The starting design was a 115-residue nanobody (VHH) set against bacterial ribosome-binding factor A, with its three CDR loops spread over the target's sheet and the neighbouring helices and loops. The structures and binding effects described here were computed, not measured.

Target sequence: MLTQDVCQKVAAIVGQELSQRFAGQLVFDPITVIPAVDEYGDGDGEEYLRVMIVFEGDQDALDARWTSGLIRRIRPKLFDAGVTAFPSLSFVEKSEWPRLERSLKRASA

Starting nanobody: QLQLVESGGGLVQAGGSMRLSCAASRNIFFYFVGWHRQAPGKQRELVAKIKDERTKYADSVKGRFTISRDNTKNTVYLQMNSLKVEDTAVYYCAAYLFEGSLSYWGQGTQVTVSS

Here is the predicted structure of the unmutated complex.
Amino acid sequence: MLTQDVCQKVAAIVGQELSQRFAGQLVFDPITVIPAVDEYGDGDGEEYLRVMIVFEGDQDALDARWTSGLIRRIRPKLFDAGVTAFPSLSFVEKSEWPRLERSLKRASA
Amino acid sequence: QLQLVESGGGLVQAGGSMRLSCAASRNIFFYFVGWHRQAPGKQRELVAKIKDERTKYADSVKGRFTISRDNTKNTVYLQMNSLKVEDTAVYYCAAYLFEGSLSYWGQGTQVTVSS
Repeated sequence: MLTQDVCQKVAAIVGQELSQRFAGQLVFDPITVIPAVDEYGDGDGEEYLRVMIVFEGDQDALDARWTSGLIRRIRPKLFDAGVTAFPSLSFVEKSEWPRLERSLKRASA
Repeated sequence: QLQLVESGGGLVQAGGSMRLSCAASRNIFFYFVGWHRQAPGKQRELVAKIKDERTKYADSVKGRFTISRDNTKNTVYLQMNSLKVEDTAVYYCAAYLFEGSLSYWGQGTQVTVSS
């Protein structure tokens, strides 16, 4: 079962990785982790983690080459923390977050 | 603001192949990206979508169409093989951050399959 404690650990691991790479360029706050169930037709309905990363700064600093490898870099750290669920990452520009946050809360209520 | 531009459409004979491209103005790796199509007089329907290397296809295109992405080019592709006349439609690229969130849409590209 994915708990609030697990979600907080994942947020911290992701945040540390991002801070190491983007210090001085981007600010990442908040990082919200929500359990979700895979709805893809070819999936097996397993639980995964929806990681919503709100950033402020120049979006072009989020270069595709580095960000495309991010999951591979954090998965070992998640395993060491006892988290085996797949982290599906989404980067949200700060100005979009209030609308998206409301949408997320309505979906969970 | 994320902008999406489709290309690669045109006229093709039944049984043929075509590849559509969806070029994004920004890093698209973190979006769900989908191809939708709308034939004249019909509702827009999902054709294929991709997130984190996970894919989903409409039953009508499974085994014939393949969605893929090149994260270094911020581009998503739809490879369409064994095309049928009923595949004739305007194909749209769409992106969103999670199910139910605000979607960004391209202008569409026409695909016409002649018998």

Residues are numbered sequentially along each chain, not by an antibody scheme. In CDR1, Phe30 lay against target Thr67 and the strand from Leu89 to Phe91, with a hydrogen bond from its backbone to Ser90. In CDR2, Lys51 and Asp52 hydrogen-bonded to target Ser88, while Lys49 and Lys56 leaned on target Tyr40. In CDR3, Leu97 met target Val92 and Leu100, Phe98 covered target Arg50, Met52, Leu100, Ser103 and Leu104, and Tyr104 hydrogen-bonded to target Glu96. Each round was compared with the parent, the best design up to that point.

Round 1 combined R54K, K56N, Y57N and F98H, and was predicted to leave the complex about as stable, so the parent stayed. Binder Lys54 gained a salt bridge to target Asp38, Asn56 still rested on target Tyr40, and position 57 remained out of contact. The smaller His98 kept target Leu100 and Leu104 but lost Arg50, Met52 and Ser103. Gain and loss may have cancelled.

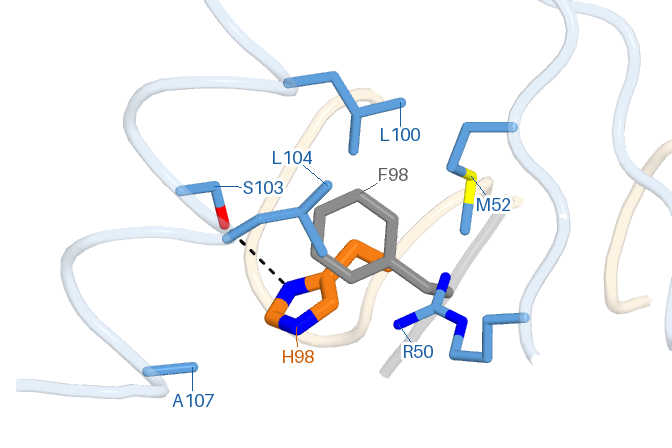
F98H beside target Arg50, Met52, Leu100 and Leu104, with the old side chain gray, the new one orange and target residues blue. These views use one predicted model apiece and draw its polar contacts as dashes; only those that persist from model to model count as bonds in the text.

In round 2, F30M and F98Y were predicted to destabilize the complex and were dropped. Binder Met30 lost both the packing and the backbone hydrogen bond at target Ser90. Tyr98 hydrogen-bonded to target Ser103 and the Leu104 backbone but left Met52, and binder Arg26 released target Gln59. The new polar contacts apparently did not repay these losses.

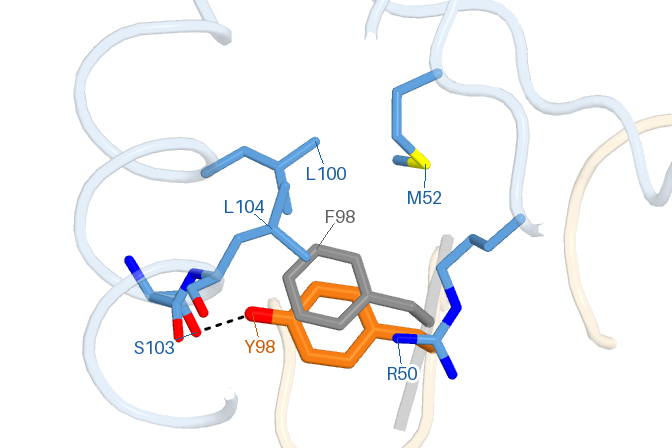
F98Y with target Arg50, Met52, Leu100, Ser103 and Leu104.

Round 3 brought F29Y, F32V, F98W and E99D, which together were predicted to stabilize the complex and became the new parent. Binder Trp98 kept target Arg50 and Met52 but traded the helix around Leu100 for strand residues Ser88 and Ser90, hydrogen-bonding to Ser88. The other three new residues only grazed the target, and binder Lys51 lost its bond to Ser88. An indole offers a broad face and a hydrogen-bond donor, making Trp98 a plausible contributor, though it was not tested alone.

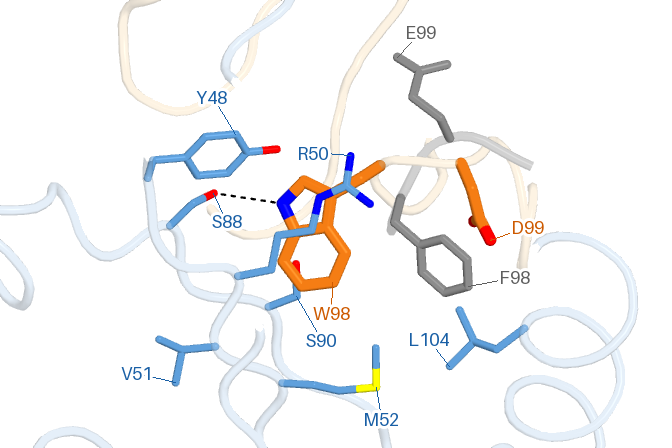
F98W and E99D, shown with target Arg50, Met52, Ser88 and Ser90.

R26S and F30R, in round 4, were predicted to destabilize the complex greatly and were rejected. Binder Arg30 reached a salt bridge with target Glu96 and a hydrogen bond to the Phe91 backbone, but abandoned Thr67, Leu70, Leu89 and Ser90. Ser26 gave up only a glancing contact. Placing a long, charged side chain against target Phe55 and Phe91 may have cost more in desolvation than the salt bridge returned.

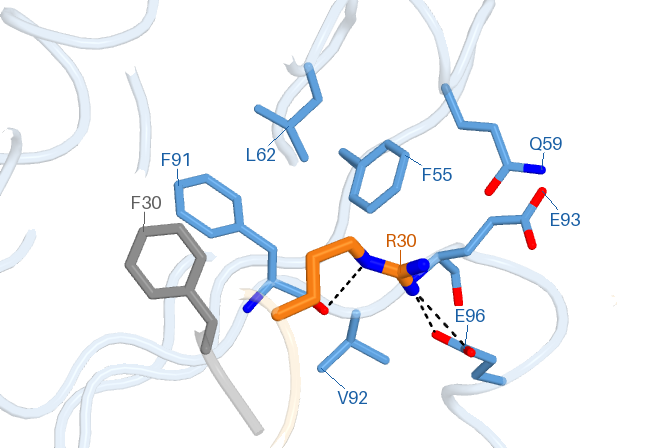
F30R with target Phe55, Phe91 and Glu96.

Round 5 tested L97F alone; predicted stability was essentially unchanged, and the parent was retained. Where binder Leu97 had met only target Leu100, the ring also covered Ser90 and Val92. Target Ser88 meanwhile lost its hydrogen bond to binder Trp98 and regained one to Lys51. Wider coverage by itself brought no clear benefit.

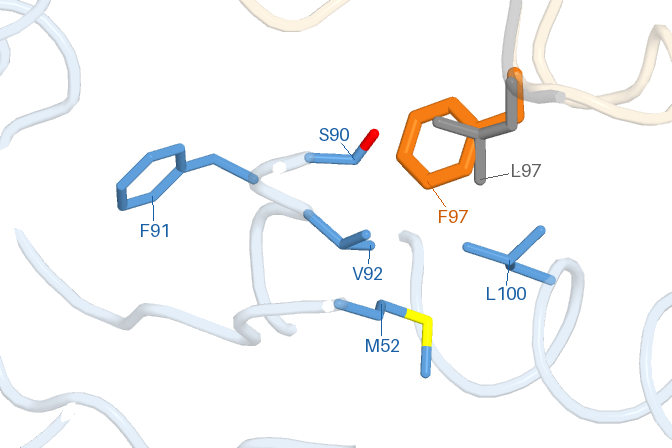
L97F near target Ser90, Val92 and Leu100.

Round 6 introduced K51R, D52S, R54G and L97Y, a set predicted to destabilize the complex and not kept. Binder Arg51 formed a salt bridge with target Glu39, and Tyr97 hydrogen-bonded to target Glu96 and the Glu93 backbone. However, Ser52 lost target Phe86 and Ser88, and Gly54 had no side chain to pair with target Asp38. The whole pose also shifted, making the result hard to assign to one substitution.

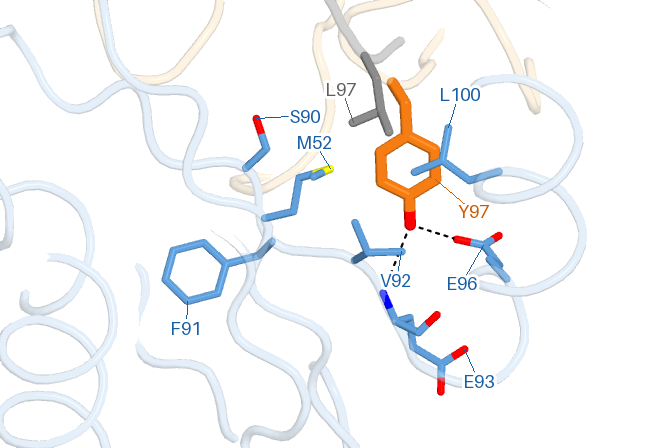
L97Y with target Val92, Glu93, Glu96 and Leu100.

Y29I and W98F followed in round 7 and were predicted to destabilize the complex, so the parent stood. Binder Ile29 settled on target Ser68, while Phe98 returned to target Leu100 and Leu104 at the expense of Ser88 and Ser90. Three polar links also disappeared: binder Phe30 to target Ser90, binder Arg54 to target Asp38, and binder Thr55 to target Gly41. This was consistent with a preference for tryptophan at 98, without isolating it.

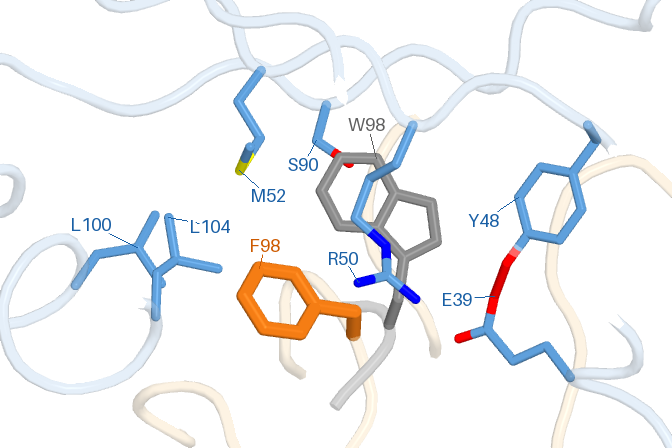
W98F among target Arg50, Met52, Ser90, Leu100 and Leu104.

Round 8 paired K51Y with W98F; a large destabilization was predicted, and both were discarded. Binder Tyr51 hydrogen-bonded to target Arg50 and Ser90, replacing the lysine's bond to the Leu89 backbone. Binder Phe30 came off Ser90, and Asp52 no longer pressed against target Ser88. Since Phe98 sat much as in round 7, the bulky ring at 51 may have added to the penalty by disturbing the fit along the strand.

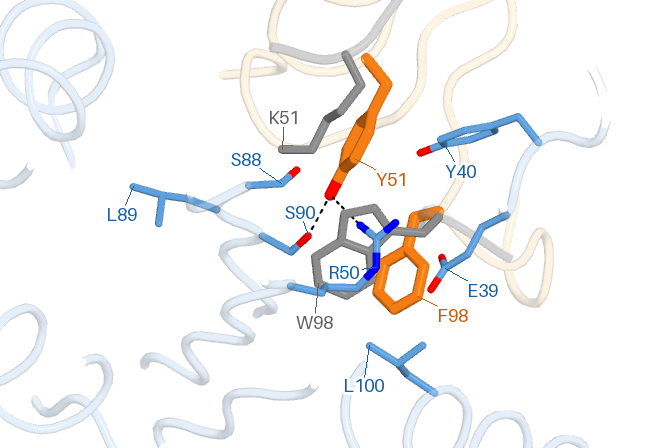
W98F and K51Y with target Tyr40, Arg50, Ser88, Leu89 and Ser90.

The single substitution of round 9, V32L, was predicted to be roughly neutral and was not adopted. Binder Leu32, like the valine, only brushed target Tyr40, so the extra carbon found little to bury. Elsewhere, some contacts were gained and others lost.

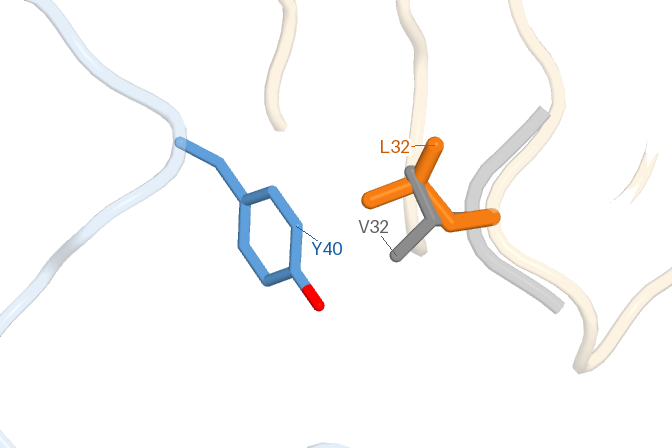
V32L beside target Tyr40.

In round 10, Y31F, V32A, R54H and L102K were predicted to destabilize the complex and were set aside. Binder Phe31 and Ala32 made no lasting contact. His54 moved to target Phe86, giving up Tyr40 and the Asp38 salt bridge, as a mostly neutral side chain might. Lys102 merely skimmed target Arg99, whereas leucine had covered Val92, Glu96, Arg99 and Leu100. Lost packing and the meeting of like charges could both have contributed.

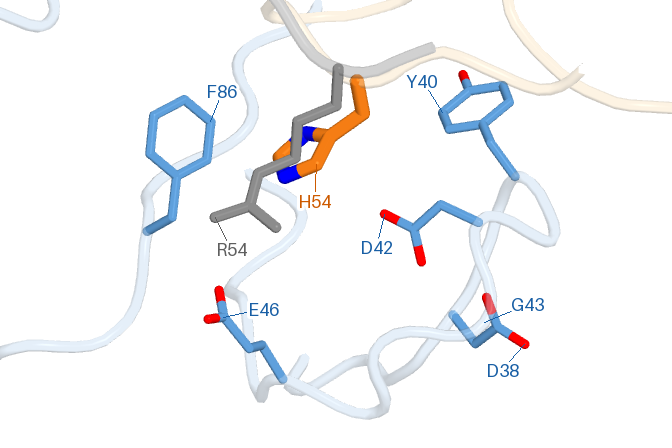
R54H with target Asp38, Tyr40 and Phe86.

Round 11 tried R26T, F30E, K51I and Y104H, which were predicted to destabilize the complex severely and were rejected. The variant could not be placed reliably on the target, so no new contacts explain the result. In the parent, binder Phe30 had occupied a largely nonpolar patch, Lys51 had bonded to the target Leu89 backbone, and Tyr104 to target Glu96. A carboxylate in that patch and the loss of the lysine's amine were plausible liabilities.

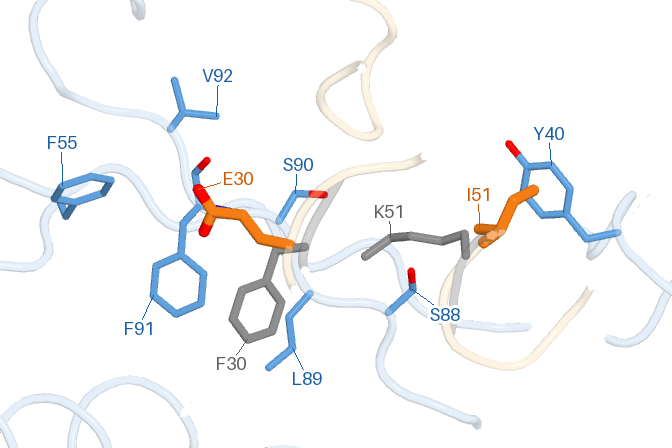
F30E and K51I laid onto the parent's pose, with target Tyr40, Ser88, Leu89, Ser90 and Phe91.

For round 12, with F30Y, V32Y, D52V and K56R, the prediction was a less stable complex, and the parent remained. Binder Tyr30 hydrogen-bonded to the target Thr67 backbone but lost Ser90. Val52, lacking a polar side chain, left target Ser88 and Phe86, and Tyr32 found no partner. Arg56 gained a salt bridge to target Asp42, but binder Arg54 and Thr55 lost their polar links to the same loop, possibly offsetting it.

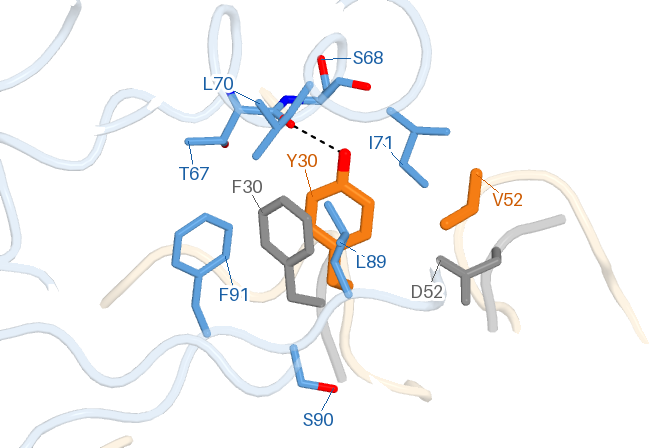
F30Y and D52V, shown with target Thr67, Ile71, Leu89 and Phe91.

Round 13 joined L97F with L102V, and the pair was predicted to stabilize the complex and was carried forward. Binder Phe97 spread across target Ser90, Val92, Glu96 and Leu100, while the shorter Val102 kept only target Glu96 and Arg99. Binder Tyr31 gained a hydrogen bond to Glu96, Lys51 regained target Ser88, and Trp98 exchanged its Ser88 bond and Ser90 contact for target Leu100. Because L97F alone had been neutral, L102V made the difference, either by itself or by leaving the ring room over Val92 and Leu100.

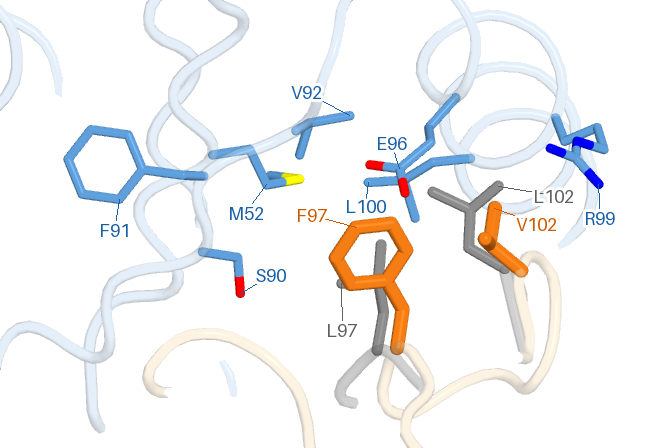
L97F and L102V with target Ser90, Val92, Glu96, Arg99 and Leu100.

R26S, K49R, I50T and V102I made up round 14; they were predicted to destabilize the complex and were dropped. Binder Ser26 still hydrogen-bonded to target Gln59 but no longer lay against it, Arg49 added a bond to the target Tyr40 backbone, and Thr50 was out of contact. Ile102 lost target Arg99, and binder Tyr31 and Phe97 both lost target Glu96. The larger residue at 102 may have unsettled that cluster.

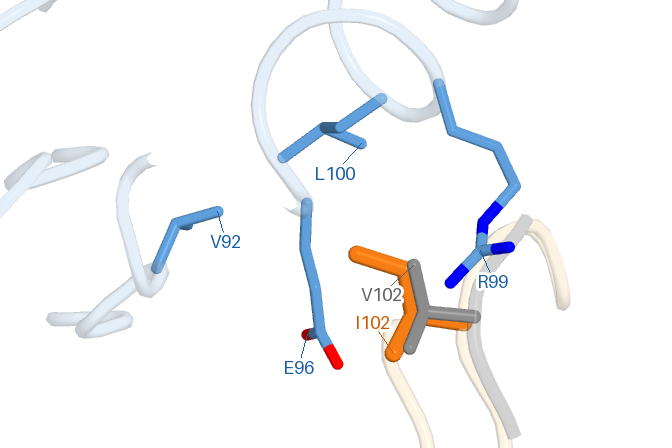
V102I near target Val92, Glu96, Arg99 and Leu100.

Round 15 combined Y29D, F30L, F97L and W98F, was predicted to destabilize the complex strongly, and left the parent in place. Binder Asp29 lost target Ser68, Leu30 lost target Thr67 and Leu89, and Leu97 kept only faint contact with the helix around target Leu100. Phe98 had the same partners as the tryptophan. Shrinking four aromatic residues at once probably thinned the packing in both loops.

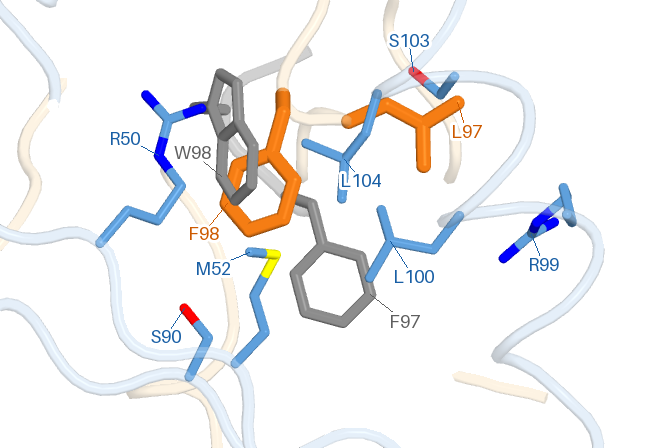
W98F and F97L with target Arg50, Met52, Ser90, Leu100 and Leu104.

Round 16 tested F30S alone, which was predicted to stabilize the complex and was kept. Binder Ser30 gave up target Thr67 and Leu89, but restored the backbone hydrogen bond to Ser90 and added a bond to the Phe91 backbone. Binder Tyr29 moved from target Ser68 onto Leu89 and Phe91. The small polar residue seemed to let CDR1 bond closely with the strand while the neighbouring ring took over the nonpolar patch.

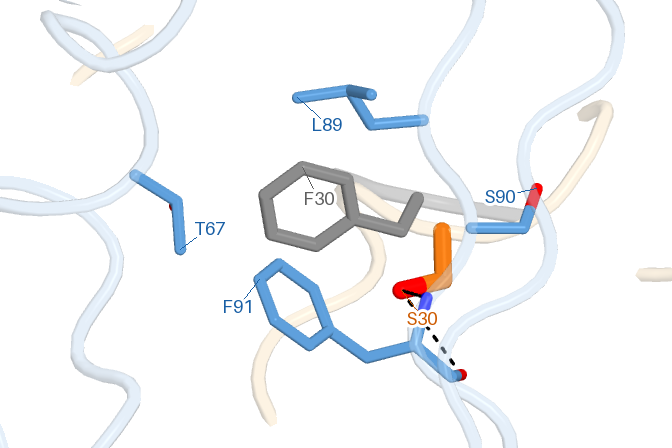
F30S with target Thr67, Leu89, Ser90 and Phe91.

That design was the best overall, and was predicted to form a far more stable complex than the start, with a confidently modelled interface. It carried F29Y, F30S, F32V, L97F, F98W, E99D and L102V.

Final nanobody: QLQLVESGGGLVQAGGSMRLSCAASRNIYSYVVGWHRQAPGKQRELVAKIKDERTKYADSVKGRFTISRDNTKNTVYLQMNSLKVEDTAVYYCAAYFWDGSVSYWGQGTQVTVSS

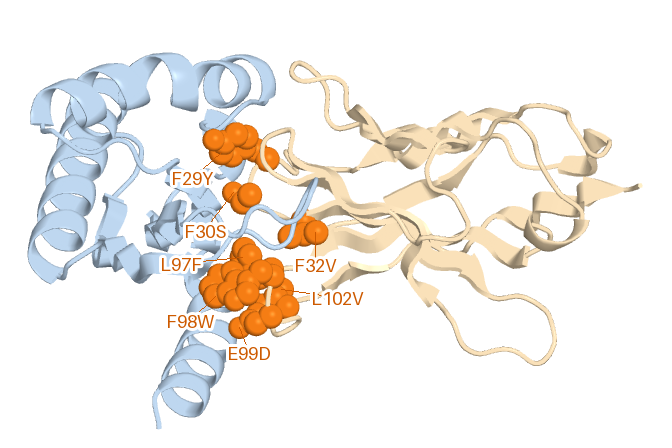
The final complex, with the target pale blue, the binder pale orange and side chains that differ from the start as orange spheres.

Against this target, the predictions favored a binder that hydrogen-bonded along the Ser88 to Phe91 strand and packed aromatic rings beside it. In CDR1, that meant a small polar Ser30, with Tyr29 covering target Thr67, Leu89 and Phe91. In CDR3, it meant Phe97 over target Val92 and Leu100, a compact Val102 beside it, and Trp98 on target Arg50 and Met52, while binder Tyr31 and Tyr104 bonded to target Glu96. In CDR2, the favored designs kept Lys51 and Asp52 at target Ser88 and a positive Arg54 at target Asp38. Position 32 showed no preference between valine and leucine.

The predictions disfavored designs with a charge at binder position 30, tyrosine or isoleucine at 51, replacement of Asp52, an uncharged residue at 54, lysine or isoleucine at 102, or a return to phenylalanine at 98. These cautions all came from combined substitutions, so each is tentative. More broadly, the predictions favored preserving the strand contacts over adding salt bridges at the edge of the site.